Antibody substitutions at the interface with a DUF3168 domain-containing protein

The target is a DUF3168 domain-containing protein: MLQNDLYQLLAKTGLDVYFYQTEEPVSPPYVVYLRDGTASWGSDDRNFIRKDSYIVEFYSVKQDAENQGKIETLLDSAGINYTTVESYLQDEGLYMVAFYFDIVRKV

The starting antibody Fv, numbered sequentially along each chain, is: VH: QITLKESGPTLVKPTQTLTLTCTVSGFSLTDYIVHWIRQPPGKALEWLGVIYPNGHKDYNAAFMSRLTITKDNSKNQVVLTMNNMDPVDTATYYCARMDTNTFILDYWGQGTLVTVSS VL: DIQMTQSPSSLSASVGDRVTITCKASQDIKEFVAWYQQKPGKAPKLLIYDADLRHTGVPDRFSGSGYGTDFTFTISSLQPEDIATYFCQQDKGYPFTFGQGTKLEIK

Folding the sequences together gives this model.
């Protein structure tokens, strides 16, 4: 299997996982993931390699090191290097931790 | 083999409720996101909404007041319900699976034409 | 909502011609555009995704390009079986939105 299913990987945290922004209210904690961009690398006479950039947004009512740690552990065990940005969303009353990372796939 | 197939009535009278069933095979509704899209004759496709493995839904705001998407994981069925049908709702209705890594609609049902007429 | 404006609405070309169809997004969608072929009475068939990647099994004569708001779909040498309507879709976020289509006829 040349590529992991990101949705299935994130679901192993036991958190609810959504694509993009939800219209319906959802109960924290939860995860939203989205694509940030793609890049291509490879030879024209061989298989192409694609690098997909993702943002995984973890939402919680207060700082939640336990669930954040589950996401970190899964990304670490998958060999995925990430950076984080933490924010407090005043209007929603939620903390958000954004994970930025790339996944390489054969096209 | 991955398949999706829409079924339900082909003729509905104005004000009636439409119910369509998407029967899936080759994948589990506990693992994949399924979308509903429609296409009025000769017009652009319109995205209606989506249902997640956990049952959460997101709807196109233009339809959300009369649209409900549900599913039965054990029957491999996703159900579209649209209230108060109008002749402008005449369209071919499709269900489609989304690839969860690339977010493309990689498998579509054959579609079912629903005509709303007296 | 992100509007996808496609041009031309129809065109007629000869076998062997180069055909170009354009799609303009109302806001920056990076490379997150797909192109579909739809023959009468059939479901849409995915040809191009991520602006420039051919889906599995799609002939080399089909290609795409663009980034941001301006996207191009090209058939390098038109074949008789290419009679169809072609349209773009943005998949940057919900609601997914589609171009109105370009009806391609062969003379």
């Amino acid at each position: 299997m040349l590529q992991n299913d990101l949705y299935q990987l994130l679901a192993k945290t036991g958190l609810d996982v959504y694509f993009y922004q939800t219209e319906e209210p959802v109960s924290p904690p939860y995860v939203v993931y989205l694509r940030d961009g793609t890049a291509s690398w490879g030879s024209d006479d061989r298989n192409f390699i694609r690098k997909d950039s993702y943002i995984v947004e973890f939402y919680s009512v207060k700082q939640d090191a336990e669930n954040q740690g589950k996401i970190e552990t899964l990304l670490d065990s998958a060999g995925i290097n990430y950076t984080t940005v933490e924010s407090y969303l005043q209007d929603e009353g939620l903390y958000m931790v954004a994970f930025y990372f790339d996944i390489v796939r054969k096209v | 083999q991955i398949t999706l197939k829409e079924s339900g009535p082909t003729l509905v009278k104005p004000t009636q409720t439409l119910t369509l069933t998407c029967t899936v095979s080759g994948f589990s509704l506990t693992d994949y996101i399924v979308h509903w899209i429609r296409q009025p004759p000769g017009k652009a496709l319109e995205w209606l909404g989506v249902i997640y493995p956990n049952g959460h839904k997101d709807y196109n705001a233009a339809f959300m007041s009369r649209l409900t998407i549900t599913k039965d994981n054990s029957k491999n069925q996703v159900v579209l319900t649209m209230n108060n049908m109008d002749p402008v709702d005449t369209a071919t209705y499709y269900c489609a699976r989304m690839d969860t890594n690339t977010f493309i609609l990689d498998y579509w049902g054959q579609g079912t034409l629903v005509t709303v007429s007296s | 909502d992100i509007q996808m404006t496609q041009s031309p609405s129809s065109l007629s070309a000869s076998v062997g011609d180069r055909v170009t169809i354009t799609c303009k997004a109302s806001q920056d969608i990076k490379e997150f555009v797909a192109w579909y072929q739809q023959k009468p009475g059939k479901a849409p068939k995915l040809l191009i995704y991520d602006a420039d990647l051919r889906h599995t099994g799609v002939p080399d004569r089909f290609s795409g390009s663009g980034y941001g708001t301006d996207f191009t779909f090209t058939i390098s040498s038109l074949q008789p079986e290419d009679i169809a309507t072609y349209f773009c879709q943005q998949d940057k976020g919900y609601p997914f939105t589609f171009g109105q289509g370009t009806k391609l006829e062969i003379k």

All structures and binding outcomes described here are computational predictions, and none has been measured.

(1) Phenylalanine in place of heavy Tyr52, with asparagine in place of heavy Pro53, is predicted to impair binding. Asparagine preserves proline's contact with target Tyr7. Phenylalanine still lies against target Tyr18 and Phe19 but loses the hydrogen bond to the latter's backbone, suggesting that the tyrosine hydroxyl matters. The starting design remains the current lead.

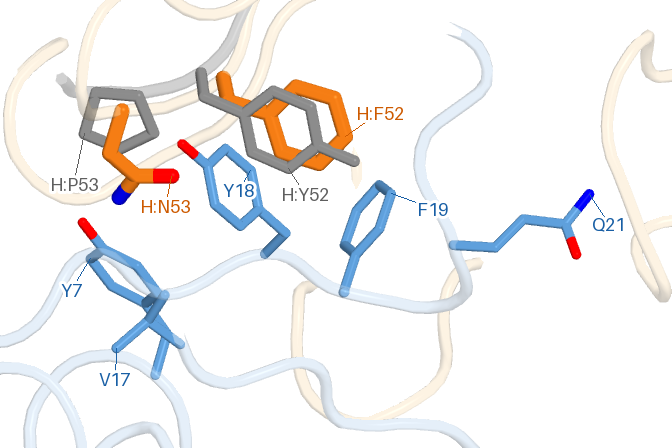
Phenylalanine and asparagine (orange) in place of heavy Tyr52 and Pro53 (gray), with target Tyr7, Tyr18 and Phe19 (blue). In every panel, a dashed line is a polar contact in that particular model; a bond that most other predictions lack is treated as absent in the text.

(2) Methionine in place of heavy Tyr52 and threonine in place of light Phe32 are predicted to impair binding severely. The mutant cannot be reliably positioned, perhaps because it gives up aromatic rings at separate sites, beside target Tyr18 and along target Arg35 to Gly37.

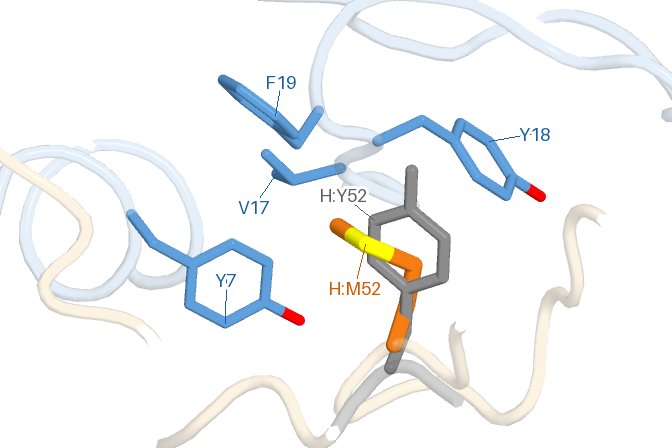
Methionine in place of heavy Tyr52, with target Tyr18 and Phe19.

(3) A mutant with glycine in place of heavy Tyr52 and glutamate in place of both heavy Asp58 and Thr102 is predicted to impair binding greatly. Its placement is uncertain. The original residues hydrogen-bond to target Phe19, Glu23 and Arg35, respectively, and deleting the tyrosine side chain may be one cause.

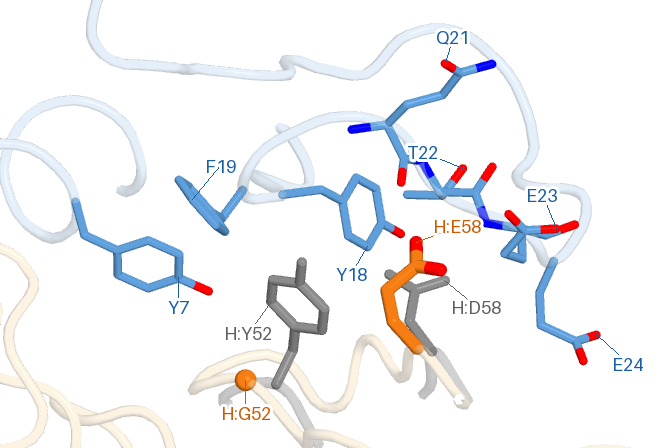
Glycine and glutamate in place of heavy Tyr52 and Asp58, overlaid on the earlier pose, with target Phe19 and Glu23.

(4) Threonine in place of heavy His56, methionine in place of heavy Thr102 and tyrosine in place of heavy Phe103 leave predicted binding about the same. The tyrosine adds a hydrogen bond to target Tyr33, but heavy position 102 loses its backbone bond to target Arg35, and the new threonine no longer reaches target Glu24 or Val26. Gains and losses may cancel, and the substitutions are not kept.

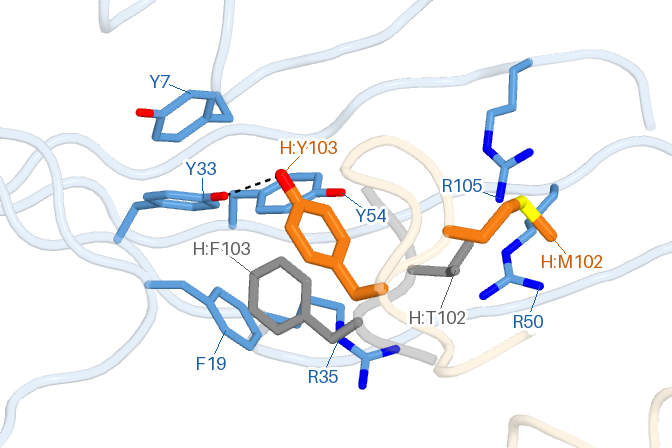
Methionine and tyrosine in place of heavy Thr102 and Phe103, with target Tyr33 and Arg35.

(5) Asparagine in place of both heavy His56 and Asp58 is predicted to improve binding. Where histidine rests against target Tyr18, heavy Asn56 hydrogen-bonds to that residue and to target Asp16. Heavy Asn58 trades a bond to the target Glu23 backbone for one to target Thr22. Neutral amides plausibly suit this acidic patch, donating hydrogen bonds without repulsion. This mutant becomes the current lead.

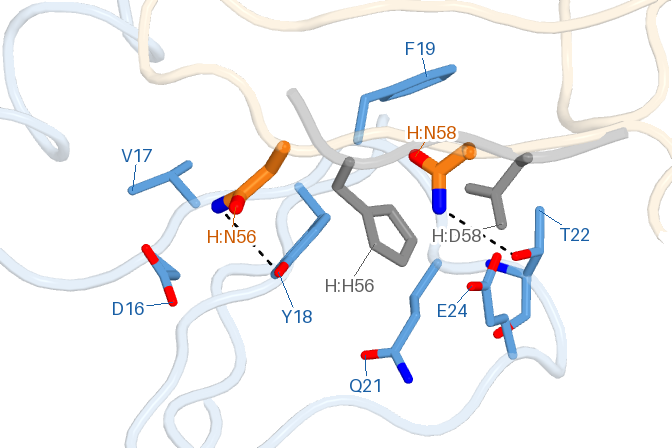
Asparagine in place of heavy His56 and Asp58, with target Asp16, Tyr18 and Thr22.

(6) Histidine in place of heavy Tyr52, together with aspartate in place of heavy Asn58, is predicted to impair binding. The shorter histidine still meets target Tyr7 but loses target Tyr18 and the Phe19 backbone, while aspartate puts negative charge near target Glu23. Either effect could contribute.

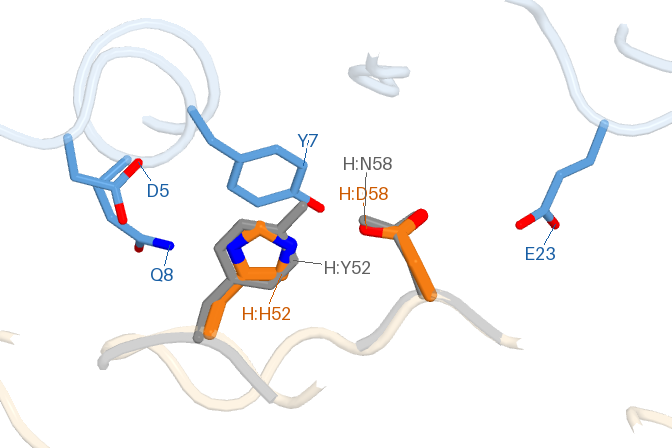
Histidine and aspartate in place of heavy Tyr52 and Asn58, with target Tyr7 and Glu23 and the earlier binder overlaid on the new pose.

(7) Threonine in place of heavy Asn101 is predicted to improve binding. Asparagine contacts target Asn4 and bonds through its backbone to target Tyr54, whereas threonine only grazes the target, so local contacts do not explain the gain. It may arise elsewhere, as heavy Asn58 and Met64 engage target Glu23 and heavy Asp31 meets target Leu2. The substitution is carried forward.

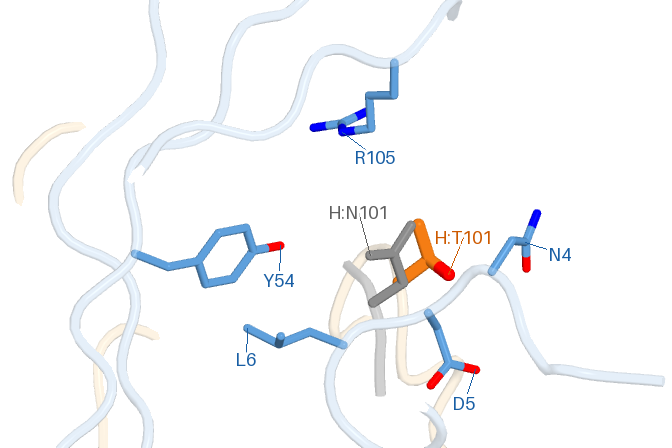
Threonine in place of heavy Asn101, with target Asn4, Asp5 and Tyr54.

(8) Phenylalanine in place of light Asp50 and asparagine in place of light Asp91 are predicted to impair binding sharply. Both aspartates form salt bridges with target Arg35, and light Asp50 also pairs with target Arg105. The phenylalanine lies against target Arg35 and Thr38, while the asparagine makes little contact. Leaving this basic patch without those countercharges is a likely cost.

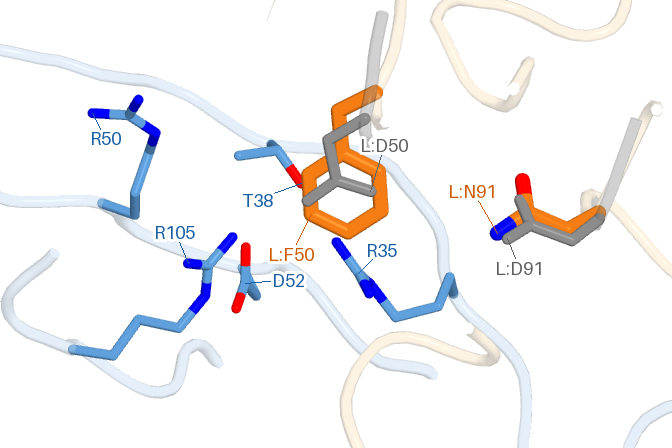
Phenylalanine and asparagine in place of light Asp50 and Asp91, with target Arg35 and Arg105.

(9) Combining threonine in place of heavy Pro53, tyrosine in place of light Phe32 and asparagine in place of light Asp91 is predicted to improve binding. Threonine and tyrosine retain their predecessors' contacts while adding hydrogen bonds to target Tyr7 and the target Gly37 backbone, respectively. Light Asn91 keeps a backbone bond to target Arg35, although that arginine's salt bridges to light positions 50 and 91 disappear. The added bonds may outweigh this loss. All three substitutions enter the current lead.

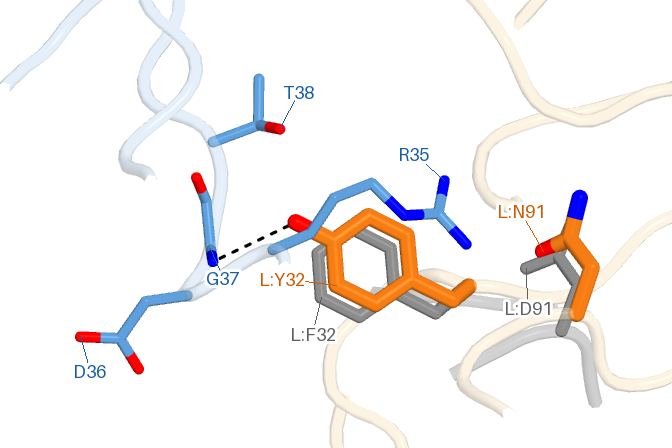
Tyrosine and asparagine in place of light Phe32 and Asp91, with target Arg35 and Gly37.

(10) With tryptophan in place of light Tyr32 and isoleucine in place of light Leu53, predicted binding is essentially unchanged. Tryptophan covers target Arg35 and Gly37 without tyrosine's hydrogen bond, and isoleucine keeps target Arg50 but loses Val107. New contacts elsewhere, with target Gln21 and Glu24, may compensate. The current lead stands.

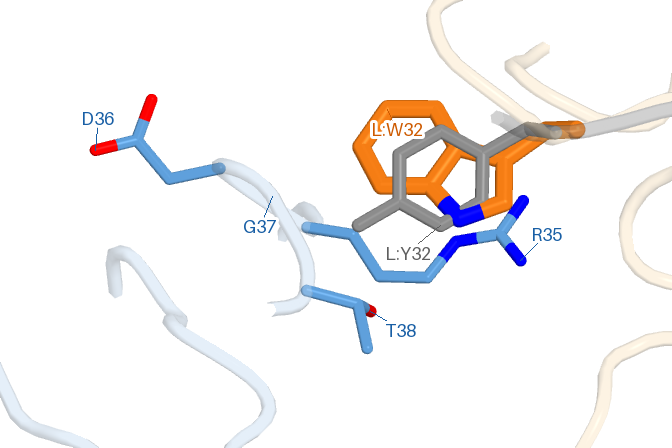
Tryptophan in place of light Tyr32, with target Arg35 and Gly37.

(11) Leucine in place of light Asn91 is predicted to impair binding greatly. The backbone bond to target Arg35 survives, and the loss of a bond between heavy Asn58 and target Glu23 hardly explains so large an effect. A hydrophobic side chain may be poorly tolerated beside the charged arginine.

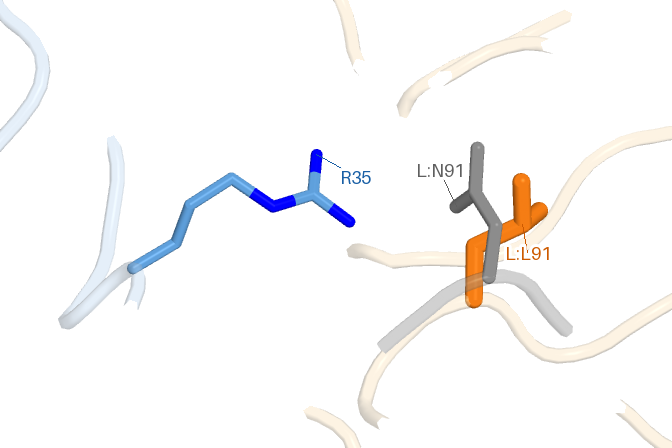
Leucine in place of light Asn91, with target Arg35.

(12) Methionine in place of heavy Tyr52, leucine in place of heavy Lys57 and glutamine in place of light Glu31 are predicted to impair binding severely. Methionine loses target Tyr18 and the Phe19 backbone, and neighboring heavy Asn54 and Asn56 lose their bonds to target Asp16. Glutamine still bonds to target Thr38, though no longer to its backbone. Heavy position 57 is peripheral before and after, making the other substitutions likelier causes.

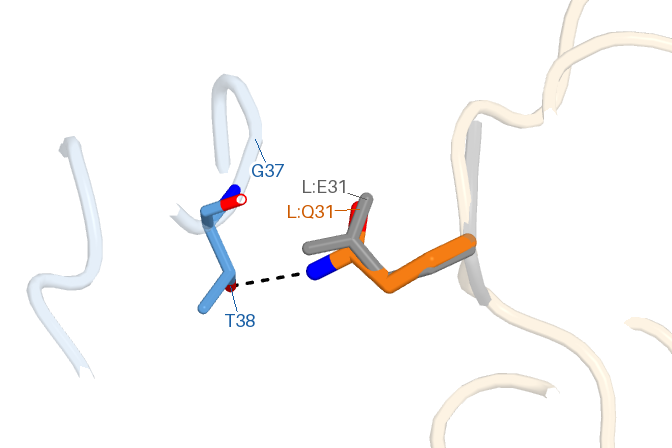
Glutamine in place of light Glu31, with target Gly37 and Thr38.

(13) A mutant carrying alanine in place of heavy Ile33, isoleucine in place of heavy Thr100 and asparagine in place of heavy Thr101 is predicted to impair binding strongly. Target Tyr7 loses contact with heavy positions 33, 53 and 100, and isoleucine cannot reproduce threonine's hydrogen bond to target Asp5. The asparagine's contacts with target Gln3 and Asn4 apparently fail to compensate.

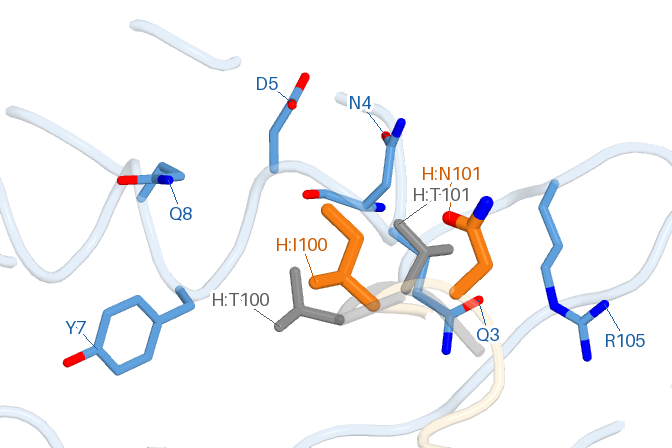
Isoleucine and asparagine in place of heavy Thr100 and Thr101, with target Asn4, Asp5 and Tyr7.

(14) Arginine in place of heavy Tyr52, paired with methionine in place of light Gly93, is predicted to impair binding greatly. No dependable arrangement of the complex emerges. Arginine may fit poorly where tyrosine meets target Tyr7 and Tyr18, or methionine may crowd target Phe19 and Tyr20, which glycine only brushes.

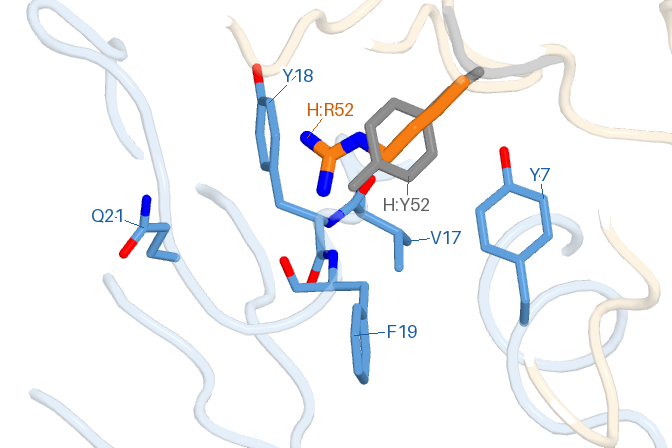
Arginine in place of heavy Tyr52, overlaid on the earlier pose, with target Tyr7, Tyr18 and Phe19.

(15) Glutamine in place of heavy Phe103, arginine in place of light Tyr32 and histidine in place of light Asn91 are predicted to impair binding. Glutamine bonds to target Arg35 but loses target Tyr33, and histidine loses the backbone bond to target Arg35. Light Arg32 bonds to the backbone of target Arg35 instead of Gly37, bringing like charges together. Repulsion and reduced aromatic contact may outweigh the new bonds.

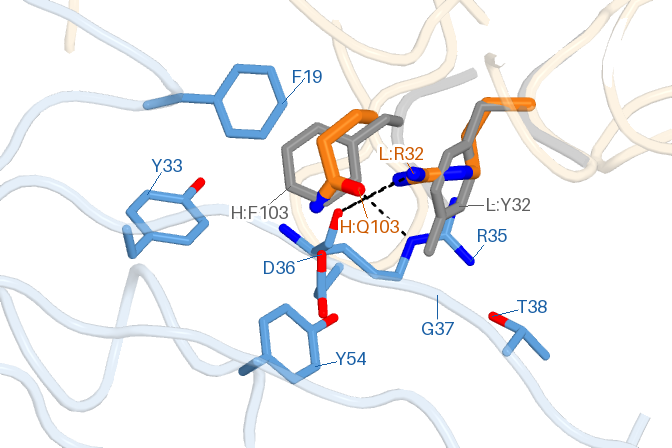
Glutamine in place of heavy Phe103 and arginine in place of light Tyr32, with target Tyr33, Arg35 and Gly37.

The best design overall is mutant 9, which is predicted to bind far better than the starting antibody. It carries heavy Thr53, Asn56, Asn58 and Thr101, with light Tyr32 and Asn91: VH: QITLKESGPTLVKPTQTLTLTCTVSGFSLTDYIVHWIRQPPGKALEWLGVIYTNGNKNYNAAFMSRLTITKDNSKNQVVLTMNNMDPVDTATYYCARMDTTTFILDYWGQGTLVTVSS VL: DIQMTQSPSSLSASVGDRVTITCKASQDIKEYVAWYQQKPGKAPKLLIYDADLRHTGVPDRFSGSGYGTDFTFTISSLQPEDIATYFCQQNKGYPFTFGQGTKLEIK

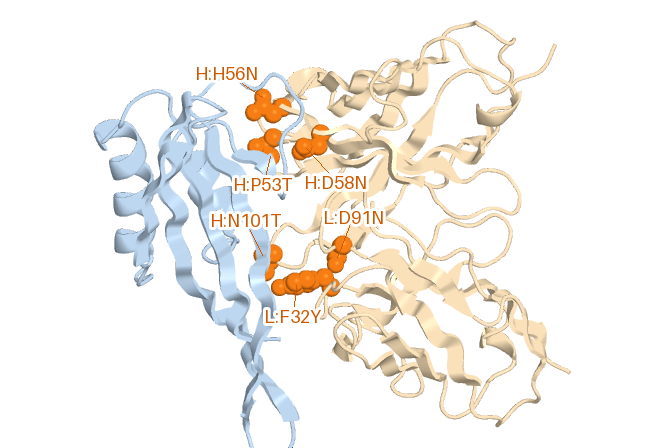
The final complex, with the target pale blue, the binder pale orange and side chains that differ from the start as orange spheres.

The predictions favor a binder that covers the target's aromatic residues and hydrogen-bonds around them. Tyrosine at heavy position 52 spans target Tyr7, Tyr18 and the Phe19 backbone. Every mutant replacing it is predicted to bind less well, although none changes it alone. Heavy Ile33, Thr53 and Thr100 also surround target Tyr7, and an aromatic ring at heavy position 103 covers target Phe19 and Tyr33. Neutral amides at heavy positions 56 and 58 are jointly favored near target Asp16 and Glu23, and threonine is preferred to asparagine at heavy position 101.

On the light chain, the predictions favor an aromatic residue at position 32 against target Arg35 and Gly37, and a small polar residue at position 91. The best design also retains light Glu31 beside target Thr38, and light Asp50 and Asp52 opposite target Arg105 and Arg50. The changes to avoid appear to be leucine at light position 91, removal of both light Asp50 and Asp91, loss of contact around target Tyr7, and like charges beside target Glu23 or Arg35.